# Designing a minibinder against lamprey serum albumin

Our target is an albumin domain of serum albumin SDS-1 from the sea lamprey, Petromyzon marinus. The site lies near the end of the chain, on two helical stretches and the loop between them, and mixes threonines, hydrophobic residues and acidic side chains.

Here is the target: REDESFPHLKSRLCGGLNGLGEDAYRSHCVVYYTKRMGVVSLDHVEELANHCLRIVKQCCAEGAADDCLQTELAAVQEQVCTRMSEAKDVPLVGRCCALAGSERHDCFHHAGGVAEGEGAWPHALPVTSPPEYDSVTVCALHATANARLYDTLLWEFSRRYPSASDSHLIALANEFITGLTTCCLVEEEHGACLATLREDFK

And here is our starting binder: MSDLERLEEMIKEAARAQRAFHRAYLKGGAESPETQRAEAEFRRLEREMEEFGEEAAKSVSTPEEEALMAKFLHKIEILDEQYKLIKKQMQ

Co-folded model of the target and the binder:
Amino acid sequence: REDESFPHLKSRLCGGLNGLGEDAYRSHCVVYYTKRMGVVSLDHVEELANHCLRIVKQCCAEGAADDCLQTELAAVQEQVCTRMSEAKDVPLVGRCCALAGSERHDCFHHAGGVAEGEGAWPHALPVTSPPEYDSVTVCALHATANARLYDTLLWEFSRRYPSASDSHLIALANEFITGLTTCCLVEEEHGACLATLREDFK
Amino acid sequence: MSDLERLEEMIKEAARAQRAFHRAYLKGGAESPETQRAEAEFRRLEREMEEFGEEAAKSVSTPEEEALMAKFLHKIEILDEQYKLIKKQMQ
């Protein structure tokens, strides 16, 4: 919408982190990038969400440099442009990455994530294919890498339902994990239980 | 069957009952009679499971039995934490 100064942006992001806490703030970062870059891999979305959280924690800390956000956001943009090849297939990202220096920063800043809701960065088209899970893989991941499982579910829901609210998508992922946890406790019923769970969330 | 085998079956019954409670909530909400009945059934099975677990623990003596009991206690802890999460979602 309208340009937001870095001090005003800092105040808004710091308020968001303080109000939500780290875990919820990061979850919103996952949803944010997924809705806009549905073709980008989960690995890259997780990297971006980790940076999203790290930057706000760092730049909102007492004693942070005045240009902390400007500096850190530019570094993330450079990483997107040089290390996330599939992100360039998103038209806006391709345009901004063709620019350099302050022009690139202004491109991303005006286009990506400054304005909430209806900003310059449109949501991606919904992915229509069903997510591919099997009970052995899902329950193994639940047992050994629960944070990764949560991110996977949130990413899969967000890329398929980008019109749903961030809060609803986060709630949906948590409710699905609640169901998975009980499904995975009964080893001989993993497959049947997972099938039922998928139907309940359609 | 042995005490540990029985405890394992009780854990499975409680897990199925908790799943049924969660499904009833998702379909009919916190106030539905089905949700309230399913919650009561889970709580009954949970109490029985926990009471039997205390008794079964008295007969655990071998390293193999200790490992199984630790595994089962962890699953019981998971059911308790998941119940709290479901209750929080219902608020």
């Amino acid at each position: 919408r309208e340009d937001e100064s870095f001090p005003h942006l800092k105040s808004r992001l710091c308020g968001g982190l303080n109000g939500l806490g780290e875990d919820a703030y990061r979850s919103h970062c996952v949803v944010y990038y997924t809705k806009r870059m549905g073709v980008v891999s989960l690995d890259h979305v997780e990297e971006l969400a980790n940076h999203c959280l790290r930057i706000v924690k760092q730049c909102c800390a007492e004693g942070a440099a005045d240009d902390c956000l400007q500096t850190e956001l530019a570094a993330v943009q450079e990483q997107v442009c040089t290390r996330m090849s599939e992100a360039k297939d998103v038209p806006l990202v391709g345009r901004c990455c063709a620019l350099a220096g302050s022009e690139r920063h202004d491109c991303f800043h005006h286009a990506g994530g400054v304005a909430e809701g209806e900003g310059a960065w449109p949501h991606a088209l919904p992915v229509t294919s069903p997510p591919e899970y099997d009970s052995v893989t899902v329950c193994a991941l639940h047992a050994t890498a629960n944070a990764r499982l949560y991110d996977t579910l949130l990413w899969e829901f967000s890329r398929r339902y980008p019109s749903a609210s961030d809060s609803h998508l986060i709630a949906l992922a948590n409710e699905f994990i609640t169901g998975l946890t009980t499904c995975c406790l009964v080893e001989e019923e993993h497959g049947a239980c997972l099938a039922t769970l998928r139907e309940d969330f359609k | 069957m042995s005490d540990l085998e029985r405890l394992e079956e009780m854990i499975k019954e409680a897990a199925r009952a908790q799943r049924a409670f969660h499904r009833a909530y998702l379909k009919g909400g916190a106030e539905s009679p089905e949700t309230q009945r399913a919650e009561a059934e889970f709580r009954r099975l949970e109490r029985e499971m926990e009471e039997f677990g205390e008794e079964a623990a008295k007969s655990v003596s071998t390293p193999e039995e200790e490992a199984l009991m630790a595994k089962f206690l962890h699953k019981i802890e998971i059911l308790d934490e998941q119940y709290k999460l479901i209750k929080k979602q219902m608020q």

This helical minibinder has 91 residues and begins without a reliable position on the target. All the structures and binding outcomes we will discuss are computed predictions, not measurements. Each round changes the best design so far, which we call the baseline.

## Round 1: R19F

We begin in the binder's first helix with R19F, trading a positive charge for an aromatic ring. With the baseline unplaced, R19 has no contacts we can trust.

Predicted binding by the variant trails that of the baseline, so we keep the original. The variant has no dependable placement either, leaving no contacts to explain the drop.

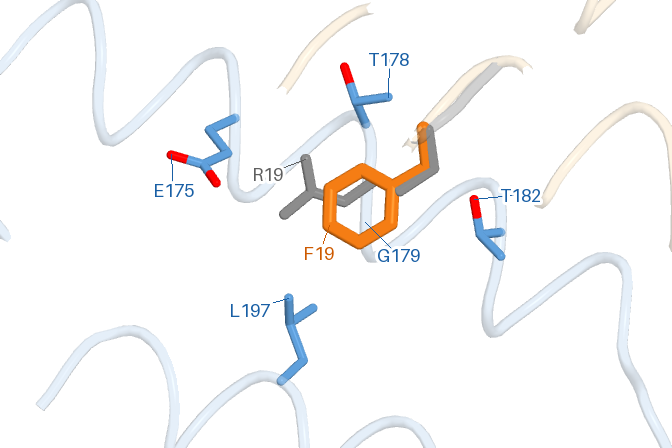
R19F near target E175, T178, G179, T182 and L197, with the old binder laid onto the new pose, the old side chain gray, the new one orange and target residues blue. Each close-up shows one of several predicted models, with close polar atoms joined by dashes; the description keeps to bonds found in a majority of the models.

## Round 2: A56V

Next, A56V puts a branched side chain into the binder's second helix, where the alanine has no known target partner.

With A56V, the predicted affinity stays about where it was, and we leave the change behind. The binder still finds no convincing position.

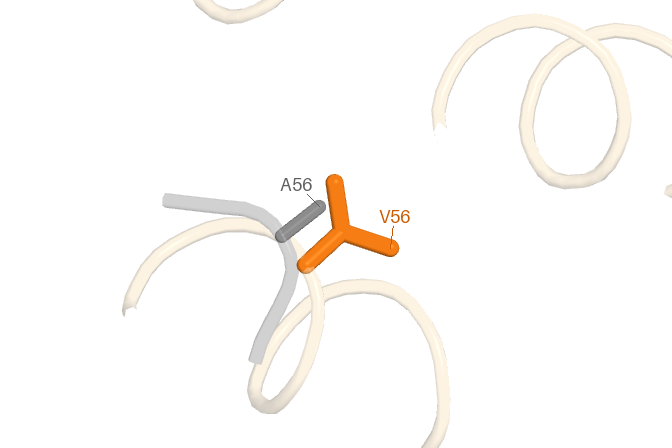
A56V, with no target residue close enough to draw.

## Round 3: Q89R

Now we go to the end of the third helix. Q89R replaces a neutral glutamine, again without established contacts, with a longer, positive side chain.

Carrying Q89R, the design is predicted to be a far stronger binder, and it becomes the baseline. We now have a defined complex. Binder R89 lies against target N174 and E175, forms a salt bridge with E175 and hydrogen bonds to T178. Arginine's reach and charge plausibly anchor this end of the helix.

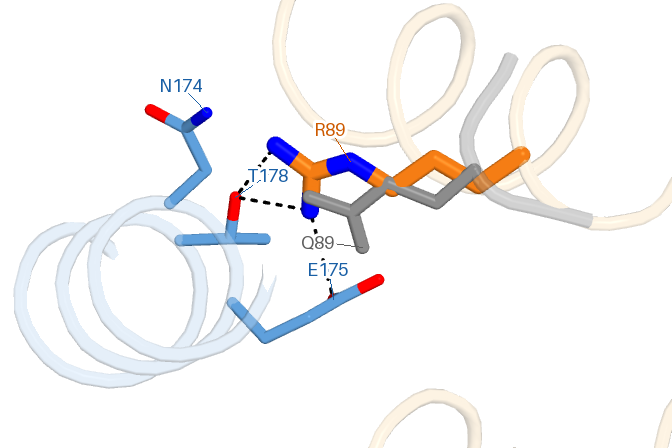
Q89R with target N174, E175 and T178.

## Round 4: R19F, M49A and L85V

Here each helix gets a change: R19F, M49A and L85V. Binder R19 rests on target C193 and L197 and pairs with D200, while M49 and L85 make no consistent target contact.

The computed verdict is strongly detrimental, and the baseline stands. F19 meets target C183, C193, T196 and L197, V85 grazes T178, and A49 stays clear. Binder K75 and Q82 lose their hydrogen bonds to the target backbone. Smaller hydrophobic residues might alter how the helices sit, but this round cannot single out a cause.

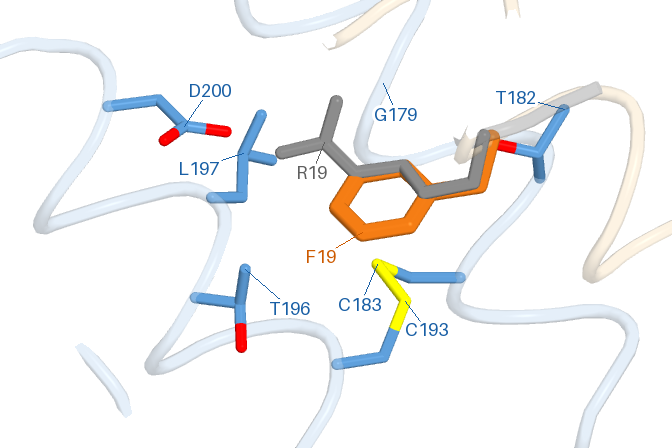
R19F with target G179, T182, C183, C193, T196, L197 and D200.

## Round 5: R19H, R23H and K75M

R19H, R23H and K75M replace three positive binder residues. Both arginines form salt bridges with target D200, with R19 also touching C193 and L197, and R23 touching T196. K75 lies against target L185 and hydrogen bonds to its backbone.

Together they appear to impair modelled binding severely, so we discard them. The binder can no longer be placed reliably. Histidine is shorter and mostly neutral, and methionine's side chain cannot donate that hydrogen bond, so losing several polar anchors at once is a reasonable explanation.

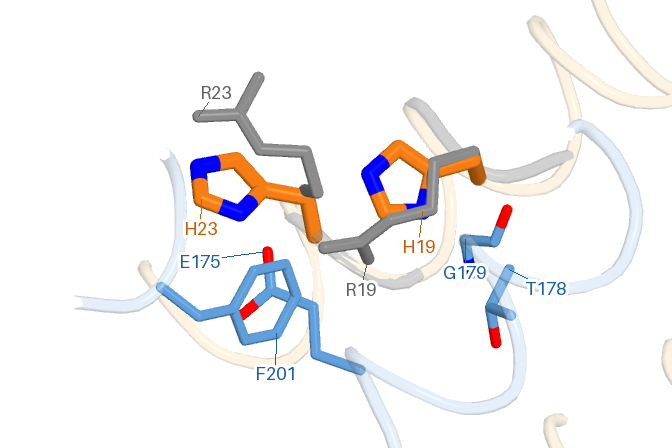
R19H and R23H near target E175, T178, G179 and F201, with the old binder laid onto the new pose.

## Round 6: R19F, E51A and Q82N

This time R19F comes with E51A and Q82N. Binder R19 contacts target C193, L197 and D200. E51, in the second helix, has no regular target partner, and Q82, in the third, touches target T181 and hydrogen bonds to the backbone of T178.

Predicted binding by this variant surpasses that of the baseline, and we carry all three changes forward. F19 spreads across target G179, T182, C183, C193, T196 and L197, while N82 preserves the glutamine's contacts. Binder R16 gains target V186 and a salt bridge to E188. The ring seems to suit this largely nonpolar patch, but it cannot take sole credit: rounds 1 and 4 show that its setting matters.

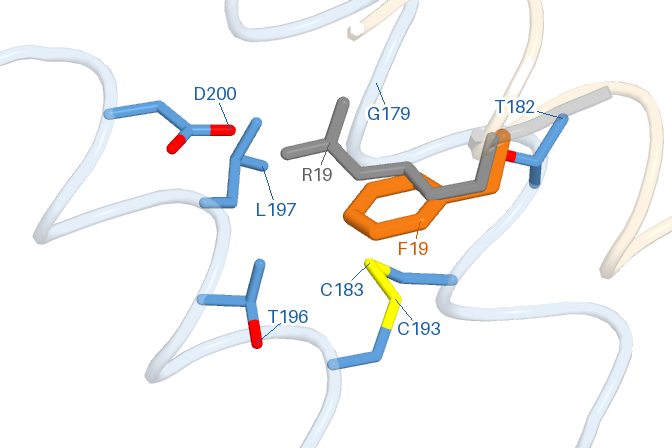
R19F among target G179, T182, C183, C193, T196, L197 and D200.

## Round 7: F19R, I86T and R89M

Now consider F19R, I86T and R89M. Binder F19 covers the patch we just described, I86 leans on target T178, and R89 engages N174, E175 and T178.

With these changes, the predicted affinity falls, and we keep the baseline. R19 regains target D200 but covers less of the patch, T86 only brushes T178, and M89 keeps its neighbors without the salt bridge or hydrogen bond. Thinner packing and the lost charge pair could both contribute.

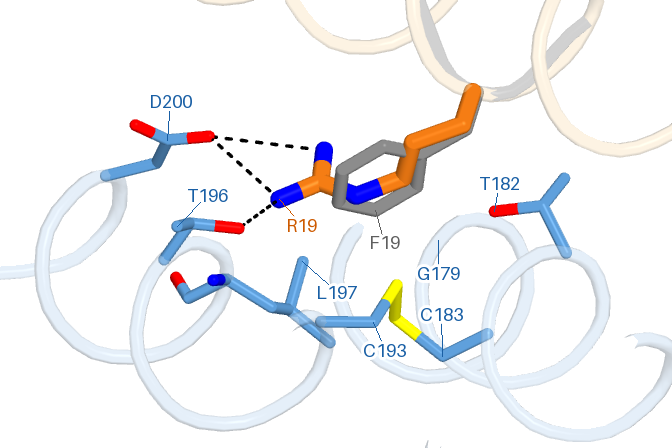
F19R with target G179, T182, C183, C193, T196, L197 and D200.

## Round 8: R16E, F19R and H22L

R16E, F19R and H22L all lie along the binder's first helix. R16 touches target V186 and pairs with E188 and E189, and F19 occupies its patch. H22 sits against target E175 and T178, hydrogen bonding to E175.

Carrying these changes, the design is expected to be a weaker binder, so we set it aside. E16 places a negative charge near target E189, R19 contacts T182 and C193, and L22 merely skims E175, T178 and G179. Repulsion and looser packing are likely causes, though we cannot separate them.

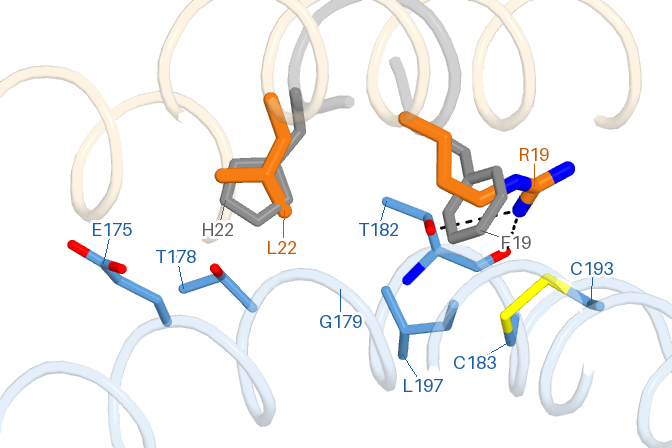
F19R and H22L with target E175, T178, G179, T182, C183, C193 and L197.

## Round 9: K12I, Q18W and H22Q

On the same helix come K12I, Q18W and H22Q. Binder K12 lies against target V186 and forms a salt bridge with E188, Q18 rests on T182, and H22 contacts E175 and T178.

The predicted verdict is heavily detrimental, and none is kept. No trustworthy complex remains to inspect. Isoleucine cannot make the salt bridge and tryptophan may crowd target T182, but any of the three changes could be responsible.

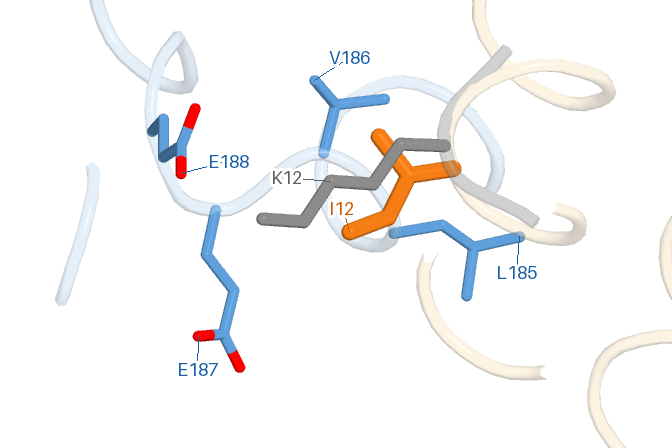
K12I with target L185, V186, E187 and E188.

## Round 10: A15E

A15E changes a first-helix alanine whose methyl group sits against target L185.

It appears to impair predicted binding greatly, so the alanine stays. The binder loses its defined position. Glutamate is probably too large or too charged to lie against that leucine, and the target's acidic loop nearby may add repulsion.

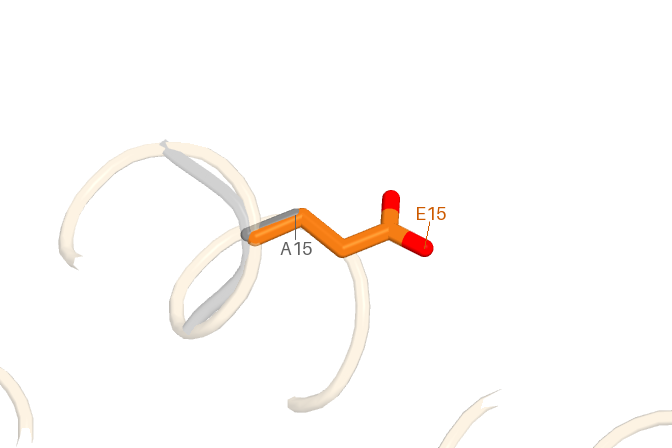
A15E, with the old binder laid onto the new pose and no target residue near enough to draw.

## Round 11: M49A

Now we see M49A alone, shortening a second-helix methionine that has no sustained contact with the target.

Predicted binding slightly surpasses that of the baseline, and we adopt the change. A49 makes no steady contact either, and binder R16 loses target V186 and E188, so the contacts do not explain the gain. Looking back, L85V becomes the natural suspect in round 4, although we have not seen it alone.

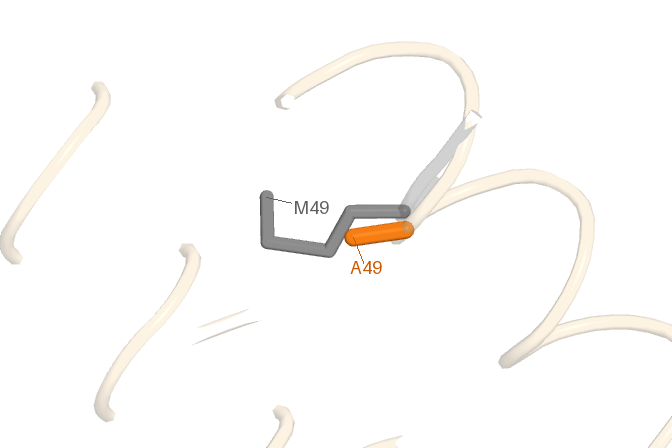
M49A, with no target residue close enough to show.

## Round 12: K12F

K12F puts an aromatic ring in place of the binder lysine that touches target V186 and pairs with E188.

With K12F, the modelled affinity probably falls, and the baseline holds. F12 settles against target L185 and V186, but the salt bridge is gone. The new hydrophobic contact may not repay the loss of a charge partner for the acidic loop.

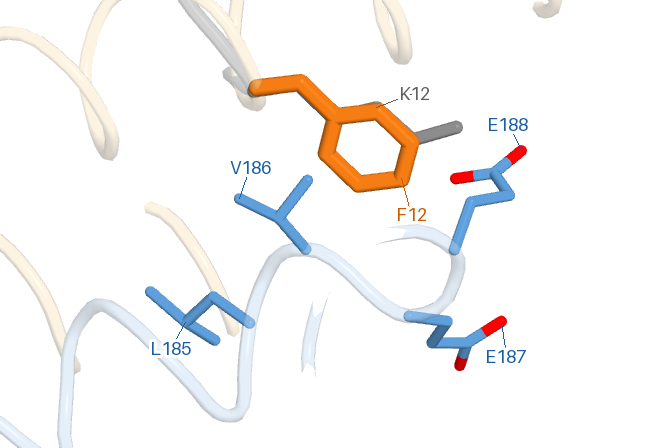
K12F with target L185, V186, E187 and E188.

## Round 13: F19Y

F19Y adds a hydroxyl to the binder ring covering target G179, T182, C183, C193, T196 and L197.

Carrying F19Y, the design is predicted to be a slightly weaker binder, so phenylalanine stays. Y19 hydrogen bonds to target D200 and the backbone of L197, but lets go of G179 and T182. Satisfying the hydroxyl may draw the ring off part of the patch. Notice that extra hydrogen bonds need not mean a better design.

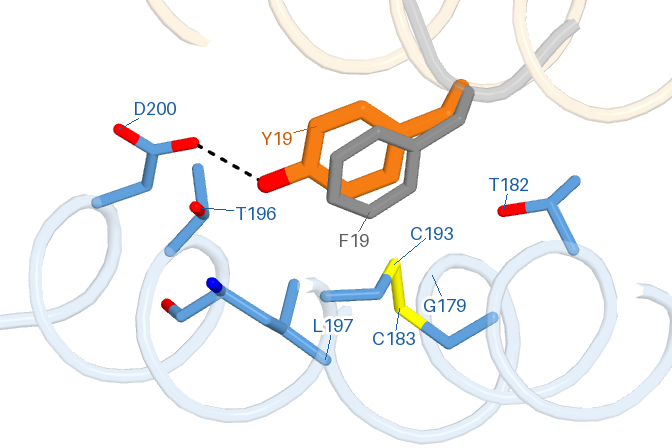
F19Y with target G179, T182, C183, C193, T196, L197 and D200.

## Round 14: V60P

V60P places proline in a binder loop, where the valine has no lasting target contact.

The computed verdict is inconsequential, and we retain valine. P60 also stays off the target, although binder R16 recovers target V186 and E188. A loop away from the interface can presumably accommodate proline's restricted backbone.

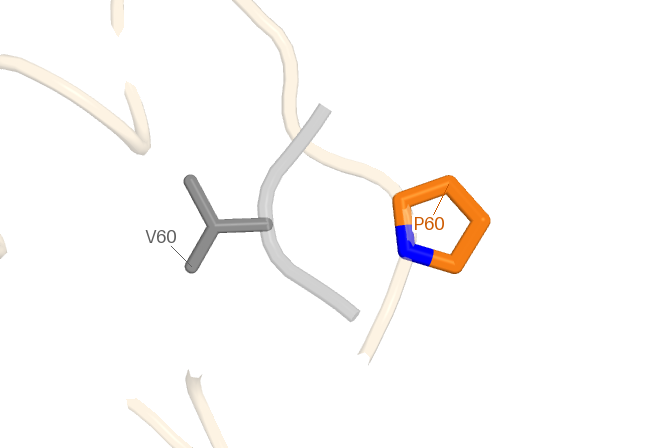
V60P, with the old binder laid onto the new pose and no target residue within drawing range.

## Round 15: F21W, E66K and H74R

Next come F21W in the binder's first helix and E66K and H74R in its third. None of the original residues consistently touches the target.

The combination appears to impair predicted binding, and we drop it. The new residues also stay off the target. Binder F19 loses target C183, while R16 gains contacts with the acidic loop. An indirect shift in the helices is possible, but the contacts give no clear explanation.

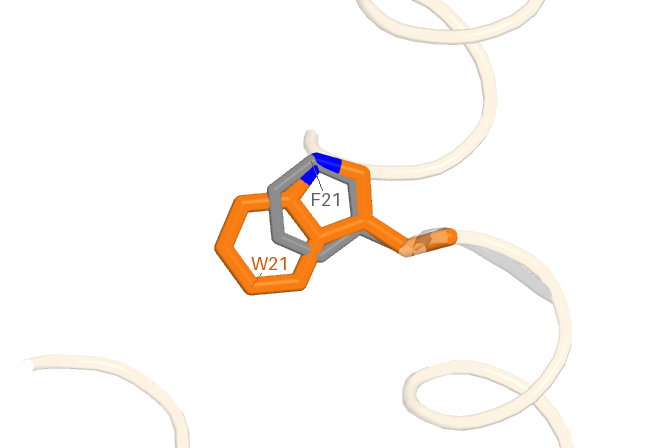
F21W, with no target residue close enough to draw.

## Round 16: Q18R

Q18R lengthens and charges the first-helix side chain that rests on target T182.

Predicted binding by this variant trails far behind that of the baseline, so we keep glutamine. The binder no longer has a credible placement. Both this arginine and the tryptophan of round 9 are larger than glutamine, which suggests limited room, though charge may also matter here.

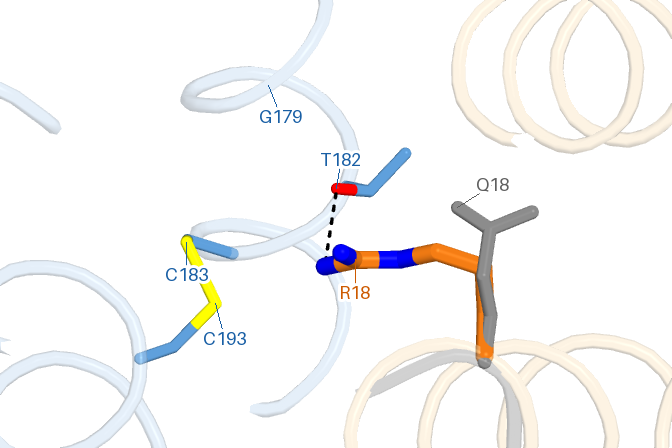
Q18R near target G179, T182, C183 and C193, with the old binder laid onto the new pose.

## Round 17: H22Y

H22Y enlarges the binder ring that touches target E175 and T178 and hydrogen bonds to E175.

With H22Y, the predicted affinity falls slightly, and histidine stays. Y22 bonds to the backbone of target E175 instead and lies against T178 and G179. Binder F19, L26 and R89 lose their packing against target G179, E175 and N174, respectively. The larger ring may be nudging its neighbors out of place.

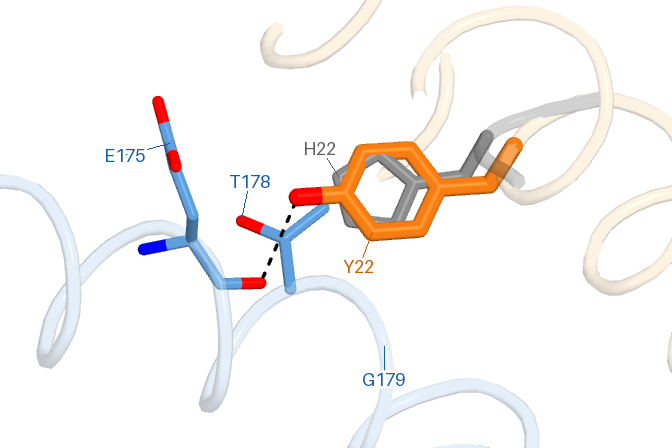
H22Y with target E175, T178 and G179.

## What this target wants from a binder

Our best design comes from round 11 and carries R19F, M49A, E51A, Q82N and Q89R. It has a confidently modelled interface and is predicted to bind far better than the start.

Here is its sequence: MSDLERLEEMIKEAARAQFAFHRAYLKGGAESPETQRAEAEFRRLEREAEAFGEEAAKSVSTPEEEALMAKFLHKIEILDENYKLIKKRMQ

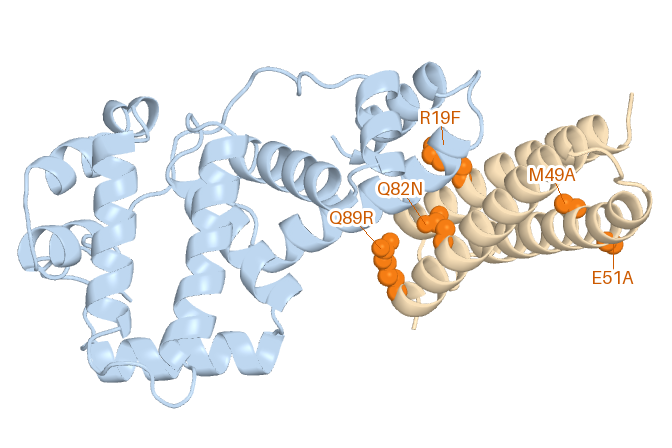
The whole final complex, with the target pale blue, the binder pale orange and the side chains that differ from the start as orange spheres.

The predictions favor an interface built from the binder's first and third helices. The clearest gain is arginine at binder position 89, meeting target N174, E175 and T178. With that in place, and alongside A51 and N82, they favor phenylalanine at 19 over the patch around target C183, C193 and L197, with tyrosine slightly behind.

Around that ring, they prefer modest side chains: binder A15 against target L185, Q18 against T182, and H22 hydrogen bonding to E175. At the edges they favor positive charge, with binder K12, R16 and R23 facing target E188, E189 and D200, though that evidence comes mostly from combined changes. Binder K75, I78 and L79 gather around target L185, N82 and I86 meet T178, and L26 reaches E175 and F201, but none of these is tested alone.

So the predictions advise against acidic residues at binder positions 15 and probably 16, larger side chains at 18, and stripping away the positive partners of the target's acids. They also counsel care outside the interface, where a change can shift predicted binding without touching the target.